The target is a DUF3081 domain-containing protein from Thalassotalea, possibly a single domain of it: MKLNKHLLVFNHIISHGEHKDGKYWLENLSAWHDLDGYTCFLGYKDLVMTIYFHNRFNFDYQDKQTLEKFHRIIERYELDAHE

The starting binder is an antibody Fv with heavy and light variable domains: VH: DVQLQESGPSLVKPSQTLSLTCSVTGDSITNQGWSWIRKFPGNRLEYMGYVDYEGDTFYNPSLKSRISITRDTSKNQYYLDLNSVTTEDTATYYCANRDLDYWGQGTLVTVSA VL: DIVLTQSPATLSVTPGNSVSLSCRASQSIYADLHWYQQKSHESPRLLIKYARRRISGIPSRFRGRGRGTRFRLSINSVETEDFGMYFCQQTEDDPSTFGGGTKLEIK

Predicted starting complex, target first:
Amino acid sequence: MKLNKHLLVFNHIISHGEHKDGKYWLENLSAWHDLDGYTCFLGYKDLVMTIYFHNRFNFDYQDKQTLEKFHRIIERYELDAHE
Amino acid sequence: DVQLQESGPSLVKPSQTLSLTCSVTGDSITNQGWSWIRKFPGNRLEYMGYVDYEGDTFYNPSLKSRISITRDTSKNQYYLDLNSVTTEDTATYYCANRDLDYWGQGTLVTVSA
Amino acid sequence: DIVLTQSPATLSVTPGNSVSLSCRASQSIYADLHWYQQKSHESPRLLIKYARRRISGIPSRFRGRGRGTRFRLSINSVETEDFGMYFCQQTEDDPSTFGGGTKLEIK
Repeated sequence: MKLNKHLLVFNHIISHGEHKDGKYWLENLSAWHDLDGYTCFLGYKDLVMTIYFHNRFNFDYQDKQTLEKFHRIIERYELDAHE
Repeated sequence: DVQLQESGPSLVKPSQTLSLTCSVTGDSITNQGWSWIRKFPGNRLEYMGYVDYEGDTFYNPSLKSRISITRDTSKNQYYLDLNSVTTEDTATYYCANRDLDYWGQGTLVTVSA
Repeated sequence: DIVLTQSPATLSVTPGNSVSLSCRASQSIYADLHWYQQKSHESPRLLIKYARRRISGIPSRFRGRGRGTRFRLSINSVETEDFGMYFCQQTEDDPSTFGGGTKLEIK
């Protein structure tokens, strides 16, 4: 899986989102990172995607449908929509 | 080109099970997900559910206890079963792929005593 | 369930004129709205996906716009082949739902 789009979306949310409760919120997505900034997180409903360095990642979710929707949201994300 | 064709009875009695078949040609049924949609008299569309490329299903909660969607990969067909029908289930039934860019012709099913 | 309200219910137009059809969602569906055309005795035909993405083979006179709760489908210079029903669909939340439709008819 290519992570280029995920990282672009992450940075977009950090730049344009509302910072609340330790996370950045933009529409149906959230983004946050650890203290050093090496681990990045994307949230969608109860799904959390953890992005490590060297293109490593993990998904935590309950329903397959939530993961499938998350993939479509990222794939179709319009990065210029909030400029 | 992918083509879909619905088949099954046009008349079903109340309390019976409505059973429809969708025959898919032009691609393997295992390569994507497949849906059932119905259109009621008066032009109201309802999304009924789908079976995905792995065979997992989603059903509209309004139909959850009554609906079943299954597939037979050796025949390249998938099926709709709707239990305990009433006259309110009278509609034109469409099969389609999950993204709804390929649709069958539609088949009118009337539920009447 | 997310309710999609289409307006007007019927739109009469002389060929050559332009029209705009409305679809409003009961809550934000972001860009997860799709437009379909259905002519008499035919199956629905997907025109536009994700509010603005015209499907291959759909004439450029069809244009979609909107985000959030308000969406529009424009048809510039309506042709006789464009008359029929138009439906919007949301795929943001399960179950997916459709609007009640707008009938485009000759004036």

The site is a largely helical, highly charged surface near the target's C-terminus, together with a loop carrying Glu27 and Asn28. Residues are numbered sequentially along each chain, not by an antibody convention. Binder residues are labelled heavy or light, and all others belong to the target. Every structure and every change in binding described here is a computational prediction, and none has been measured.

In the starting complex, heavy Asp52, Glu54 and Asp56 of CDR-H2 form salt bridges with Lys64, while heavy Arg98 of CDR-H3 pairs with Glu68. Light Asp32 and Glu92 pair with Lys69, light Tyr50 and Arg53 rest against Arg76, and light Tyr30 lies on the Glu27 loop. This design serves as the current lead until a candidate outranks it.

The first candidate carries heavy D52T and ranks worse. The original aspartate pairs with Lys64, although it also sits near the like-charged Glu68. Threonine removes both the attraction and the repulsion, and the variant cannot be placed on the target with confidence. The salt bridge seems to be worth more than the nearby repulsion costs.

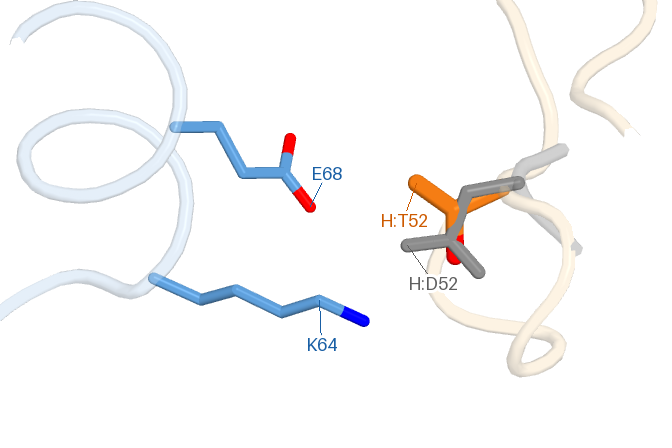
Heavy D52T is overlaid on the earlier pose beside Lys64 and Glu68, with the old side chain in gray, the new one in orange and target residues in blue. These views use one predicted model apiece and draw its polar contacts as dashes; the description keeps to bonds found in a majority of the models.

With light Y30N, in CDR-L1, predicted binding is reduced. The tyrosine ring lies against Glu27 and Asn28, whereas the asparagine variant has no reliable binding geometry. A small amide probably cannot cover this loop as a broad aromatic ring does.

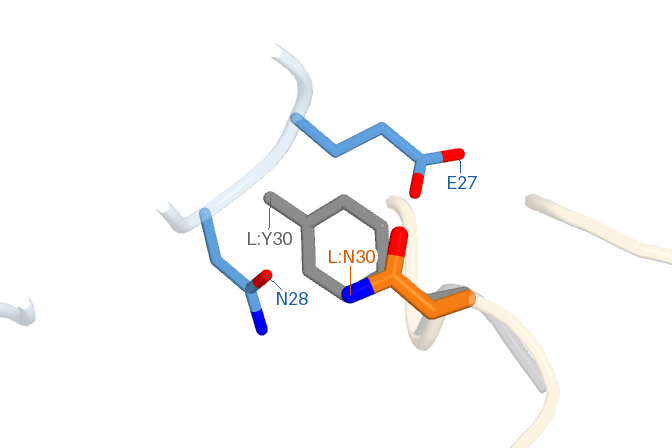
Light Y30N is overlaid on the earlier pose, next to Glu27 and Asn28.

Combining heavy E54R, heavy D56N and light T91S makes the modelled interface deteriorate. Both heavy residues pair with Lys64 in the lead, and light Thr91 in CDR-L3 makes a backbone hydrogen bond to Lys69. Reversing one charge and neutralising another plausibly makes CDR-H2 less hospitable to a lysine. The variant's placement is uncertain, however, and the substitutions cannot be judged separately.

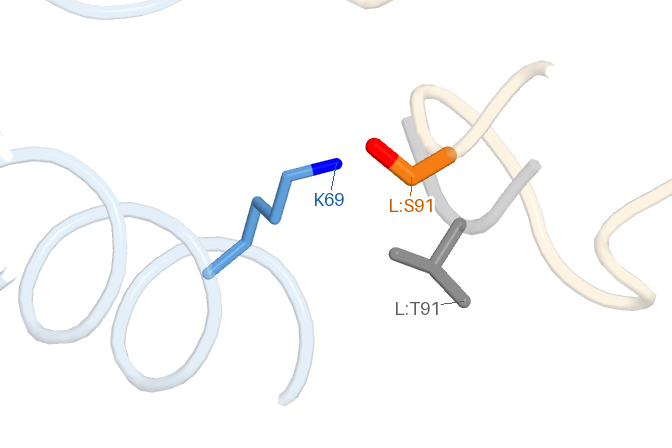
Light T91S is shown with Lys69.

Heavy R98T is predicted to bind worse. Arginine here forms a salt bridge with Glu68 while lying close to the positive Arg72. Threonine has neither the charge nor the reach for that bridge, and no dependable pose emerges. Relieving a repulsion apparently does not repay the loss of an ion pair.

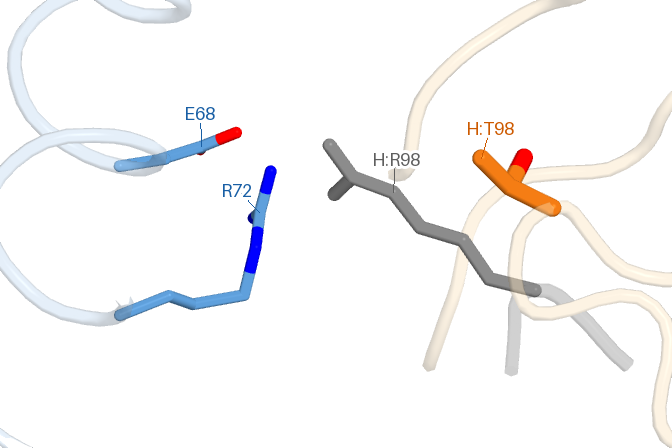
Heavy R98T is shown with Glu68 and Arg72.

Taken alone, heavy D56N weakens the modelled interaction. Asparagine is almost the same shape as aspartate but cannot form its salt bridge to Lys64, and the complex is no longer confidently modelled. The charge itself therefore appears to matter, even with other acidic residues nearby.

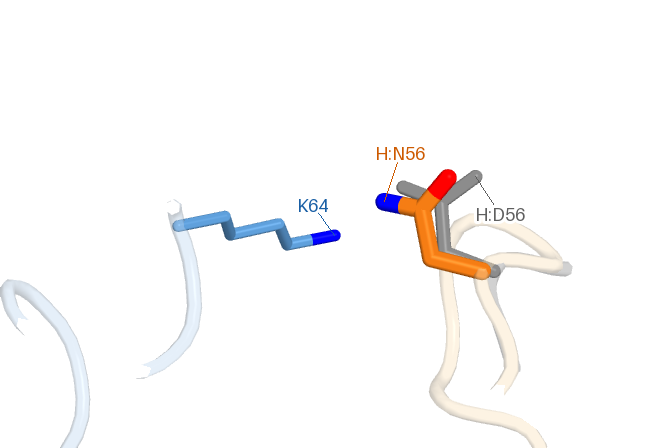
Heavy D56N is overlaid on the earlier pose, beside Lys64.

The candidate with light E92A, in CDR-L3, ranks worse. Alanine removes a carboxylate that pairs with Lys69, and the model finds no convincing arrangement for the variant. Like Lys64, this lysine seems to favor being surrounded by acidic side chains.

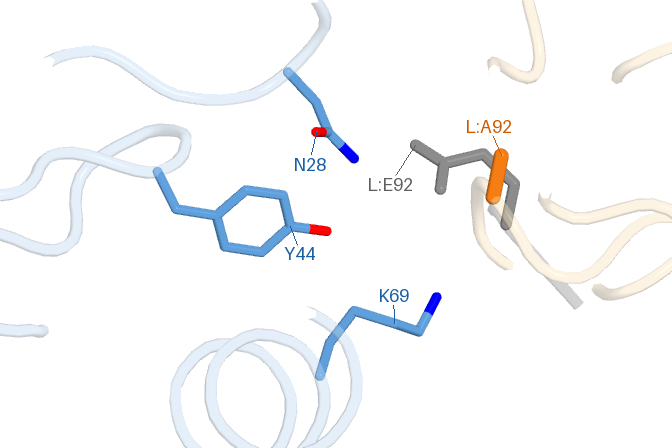
Light E92A is shown with Asn28, Tyr44 and Lys69.

When light A31G in CDR-L1 is paired with light S96W in CDR-L3, predicted binding is improved. Neither original residue has a steady contact with the target. Gly31 now grazes Arg76 and Trp96 grazes Arg72, while heavy Tyr50 gains a hydrogen bond to Glu68. An indole can lie favorably against arginine, and glycine may let its loop settle differently, but these contacts are faint and the comparison credits neither substitution alone. Both are carried forward in the new lead.

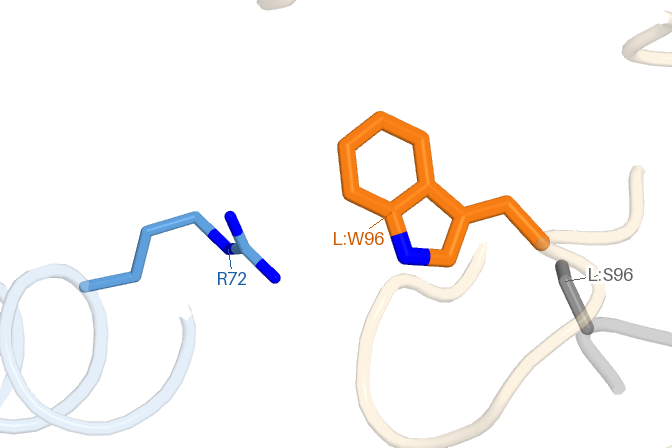
Light S96W is shown with Arg72.

Heavy F58Y, light Y30W and light G31Y together reduce predicted binding. In the current lead, heavy Phe58 of CDR-H2 rests on Gln65, light Tyr30 covers Glu27 and Asn28, and light Gly31 just reaches Arg76. The variant has no trustworthy pose. Enlarging adjacent CDR-L1 residues may crowd the interface, though no single substitution can be blamed.

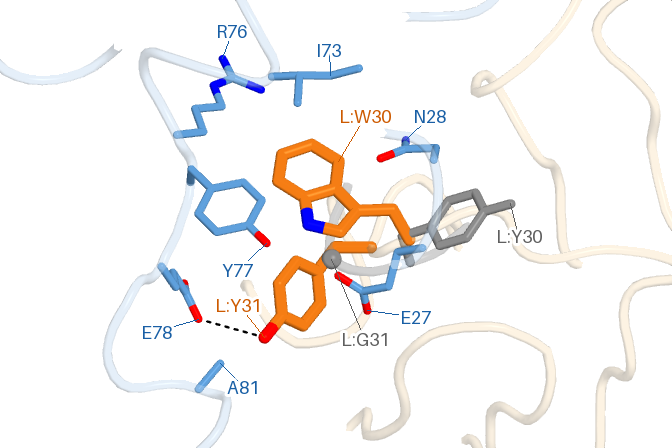
Light Y30W and G31Y are shown with target residues including Glu27, Asn28, Ile73, Arg76 and Tyr77.

A candidate bearing heavy E54D, light G31I and light R53T is predicted to bind worse. By this stage, light Arg53 of CDR-L2 lies against Leu79, hydrogen bonds to its backbone and forms a salt bridge with Glu83. Threonine is probably too short to do the same. Aspartate also shortens a partner of Lys64, and isoleucine adds branched bulk near Arg76. Any of these could contribute, and the variant's position is too uncertain to tell which.

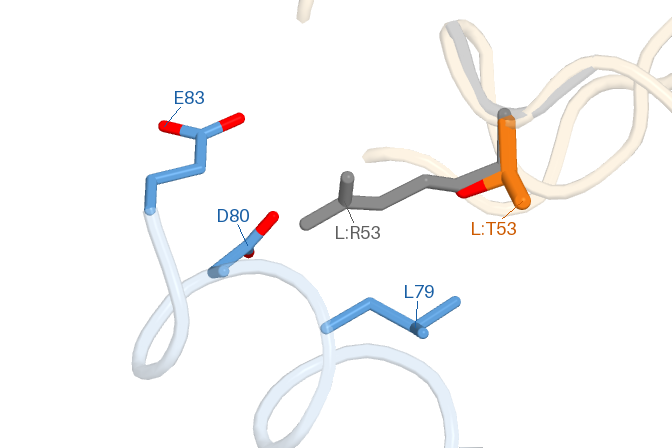
Light R53T is overlaid on the earlier pose, with Leu79, Asp80 and Glu83.

Light D94L, in CDR-L3, leaves predicted binding essentially unchanged. The aspartate's hydrogen bond to Gln65 gives way to leucine packing against the same residue, and heavy Tyr50 loses its hydrogen bond to Glu68. The new packing may offset the lost polar contacts. The current lead keeps its aspartate.

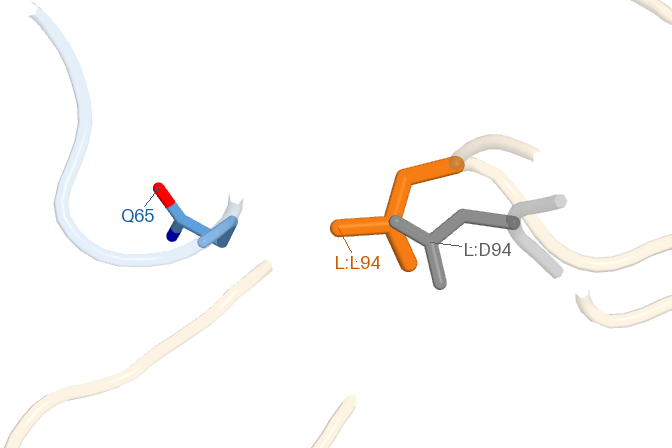
Light D94L is shown with Gln65.

With heavy F58Y, light G31A and light R53H, the modelled interface improves. Heavy Tyr58 rests on Gln65 as phenylalanine did, and light Ala31 skims Arg76 as glycine did. The clearest change is in CDR-L2, where light His53 gives up the arginine's salt bridge and backbone hydrogen bond, but packs against Leu79, Asp80 and Glu83 and hydrogen bonds to Asp80. Light Lys49 and Tyr50 also come to rest on Leu79. A compact polar ring may let the loop fit more closely around this leucine, although the histidine is not tested alone. The candidate becomes the current lead with all three substitutions.

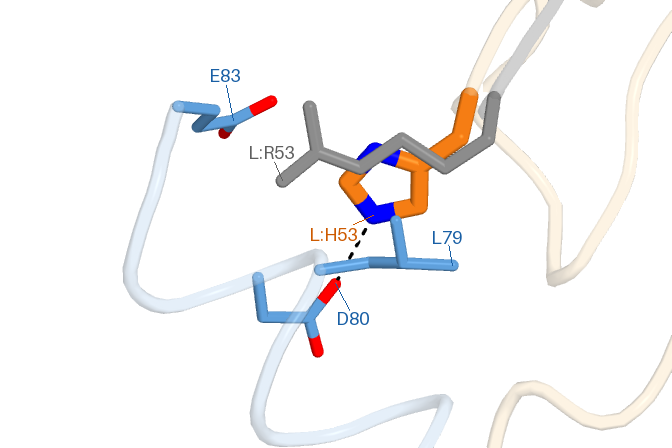
Light R53H is shown with Leu79, Asp80 and Glu83.

Heavy D52E ranks worse. Glutamate keeps the negative charge, yet it loses the salt bridge to Lys64 and remains close to Glu68. The extra methylene apparently misplaces the carboxylate, leaving the repulsion without the attraction. Taken with the threonine result, this suggests that the position needs both the charge and the length of aspartate.

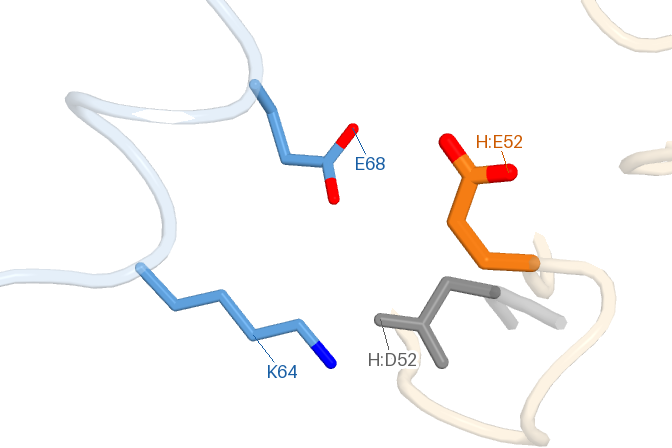
Heavy D52E is shown with Lys64 and Glu68.

Returning to glycine through light A31G makes the modelled interaction stronger, and this candidate takes over as the lead. Both residues touch Arg76 only lightly, so the contacts do not explain the gain. Backbone freedom or the removal of a methyl group may help, which would also fit the poorer candidates containing tyrosine or isoleucine here. The result further suggests that the preceding improvement came from heavy F58Y, light R53H or both, in spite of the alanine.

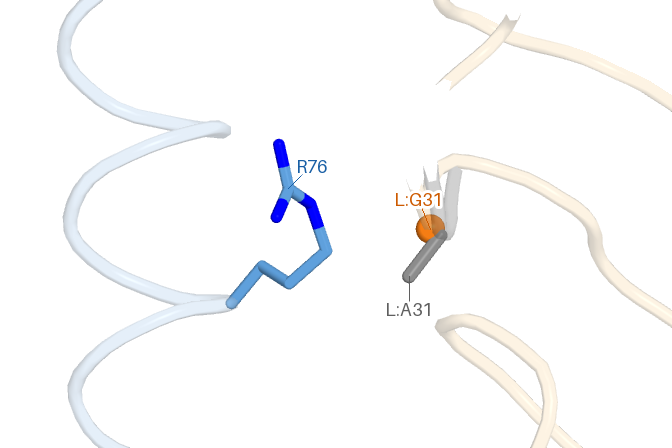
Light A31G is shown with Arg76.

Light T91E makes no appreciable difference to predicted binding. Threonine now has only a marginal contact with Lys69, whereas glutamate makes a backbone hydrogen bond to it and salt bridges with Lys69 and Arg72. The cost of stripping water from these charged groups may cancel what the pairing gains. The substitution is not adopted.

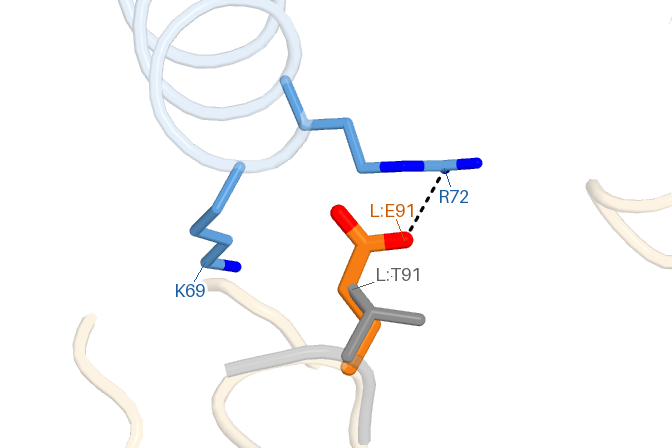
Light T91E is shown with Lys69 and Arg72.

Adding light R52K, in CDR-L2, together with light T91E gives a candidate that ranks about level with the current lead. Light Glu91 makes the same contacts with Lys69 and Arg72 as before. Light Arg52 has salt bridges with Asp80 and Glu83, but the lysine only brushes them, and light Tyr50 loses a hydrogen bond to Glu75. Gains and losses may balance, or these contacts may each count for little. Neither substitution is kept.

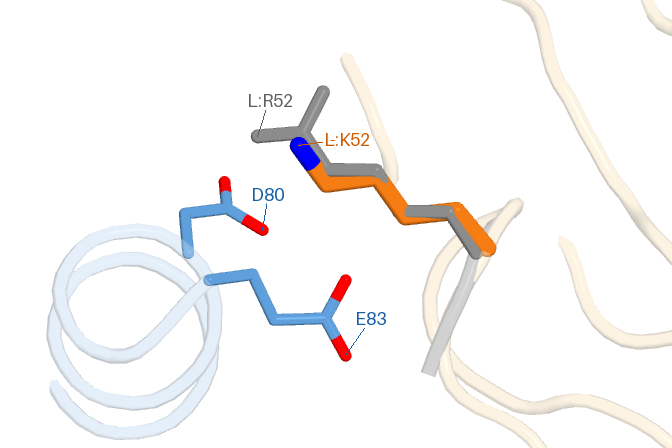
Light R52K is shown with Asp80 and Glu83.

For light R52K on its own, predicted binding is about the same. Lysine retains the salt bridge to Asp80 and the packing against Glu83, losing only the ion pair with Glu83. Either long, basic side chain seems adequate at this acidic patch, and the arginine stays.

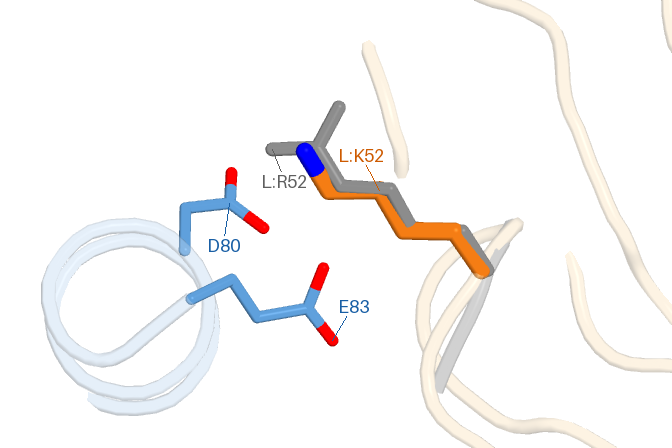
The single substitution light R52K is shown beside Asp80 and Glu83.

The best design overall carries heavy F58Y and light A31G, R53H and S96W. It ranks far better than the starting antibody, and its predicted interface is moderately confident.

Its sequence is: VH: DVQLQESGPSLVKPSQTLSLTCSVTGDSITNQGWSWIRKFPGNRLEYMGYVDYEGDTYYNPSLKSRISITRDTSKNQYYLDLNSVTTEDTATYYCANRDLDYWGQGTLVTVSA VL: DIVLTQSPATLSVTPGNSVSLSCRASQSIYGDLHWYQQKSHESPRLLIKYARHRISGIPSRFRGRGRGTRFRLSINSVETEDFGMYFCQQTEDDPWTFGGGTKLEIK

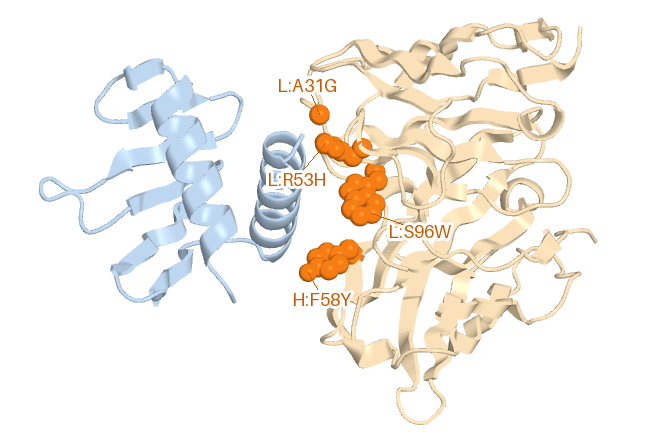
The final complex is shown with the target in pale blue, the binder in pale orange and the side chains that differ from the start as orange spheres.

For this target, the predictions favor a binder that matches the charge of each patch. Lys64 calls for the acidic cluster of heavy Asp52, Glu54 and Asp56, with the clearest evidence for the aspartates. Glu68 is met by heavy Arg98, and Lys69 by light Glu92 and Asp93. Further along the target, light Asp32 pairs with Arg76, light Lys49 with Glu75, and light Arg67 with Glu27 and Asp80. Light position 52 accepts either arginine or lysine opposite Asp80 and Glu83.

Among these charges, the favored design uses rings for packing: light Tyr30 on Glu27 and Asn28, light Tyr50 and His53 around Leu79, light Trp96 on Arg72, and heavy Tyr58 on Gln65. Only light Tyr30 is supported by an isolated substitution. Light position 31 does best as glycine.

The predictions argue against neutralising heavy Asp52, Asp56 or Arg98 or light Glu92, lengthening heavy Asp52, or shrinking light Tyr30, and, less certainly, against adding bulk to CDR-L1. Extra salt bridges from light position 91 bring no predicted gain, so a new contact should not be assumed to make a better design.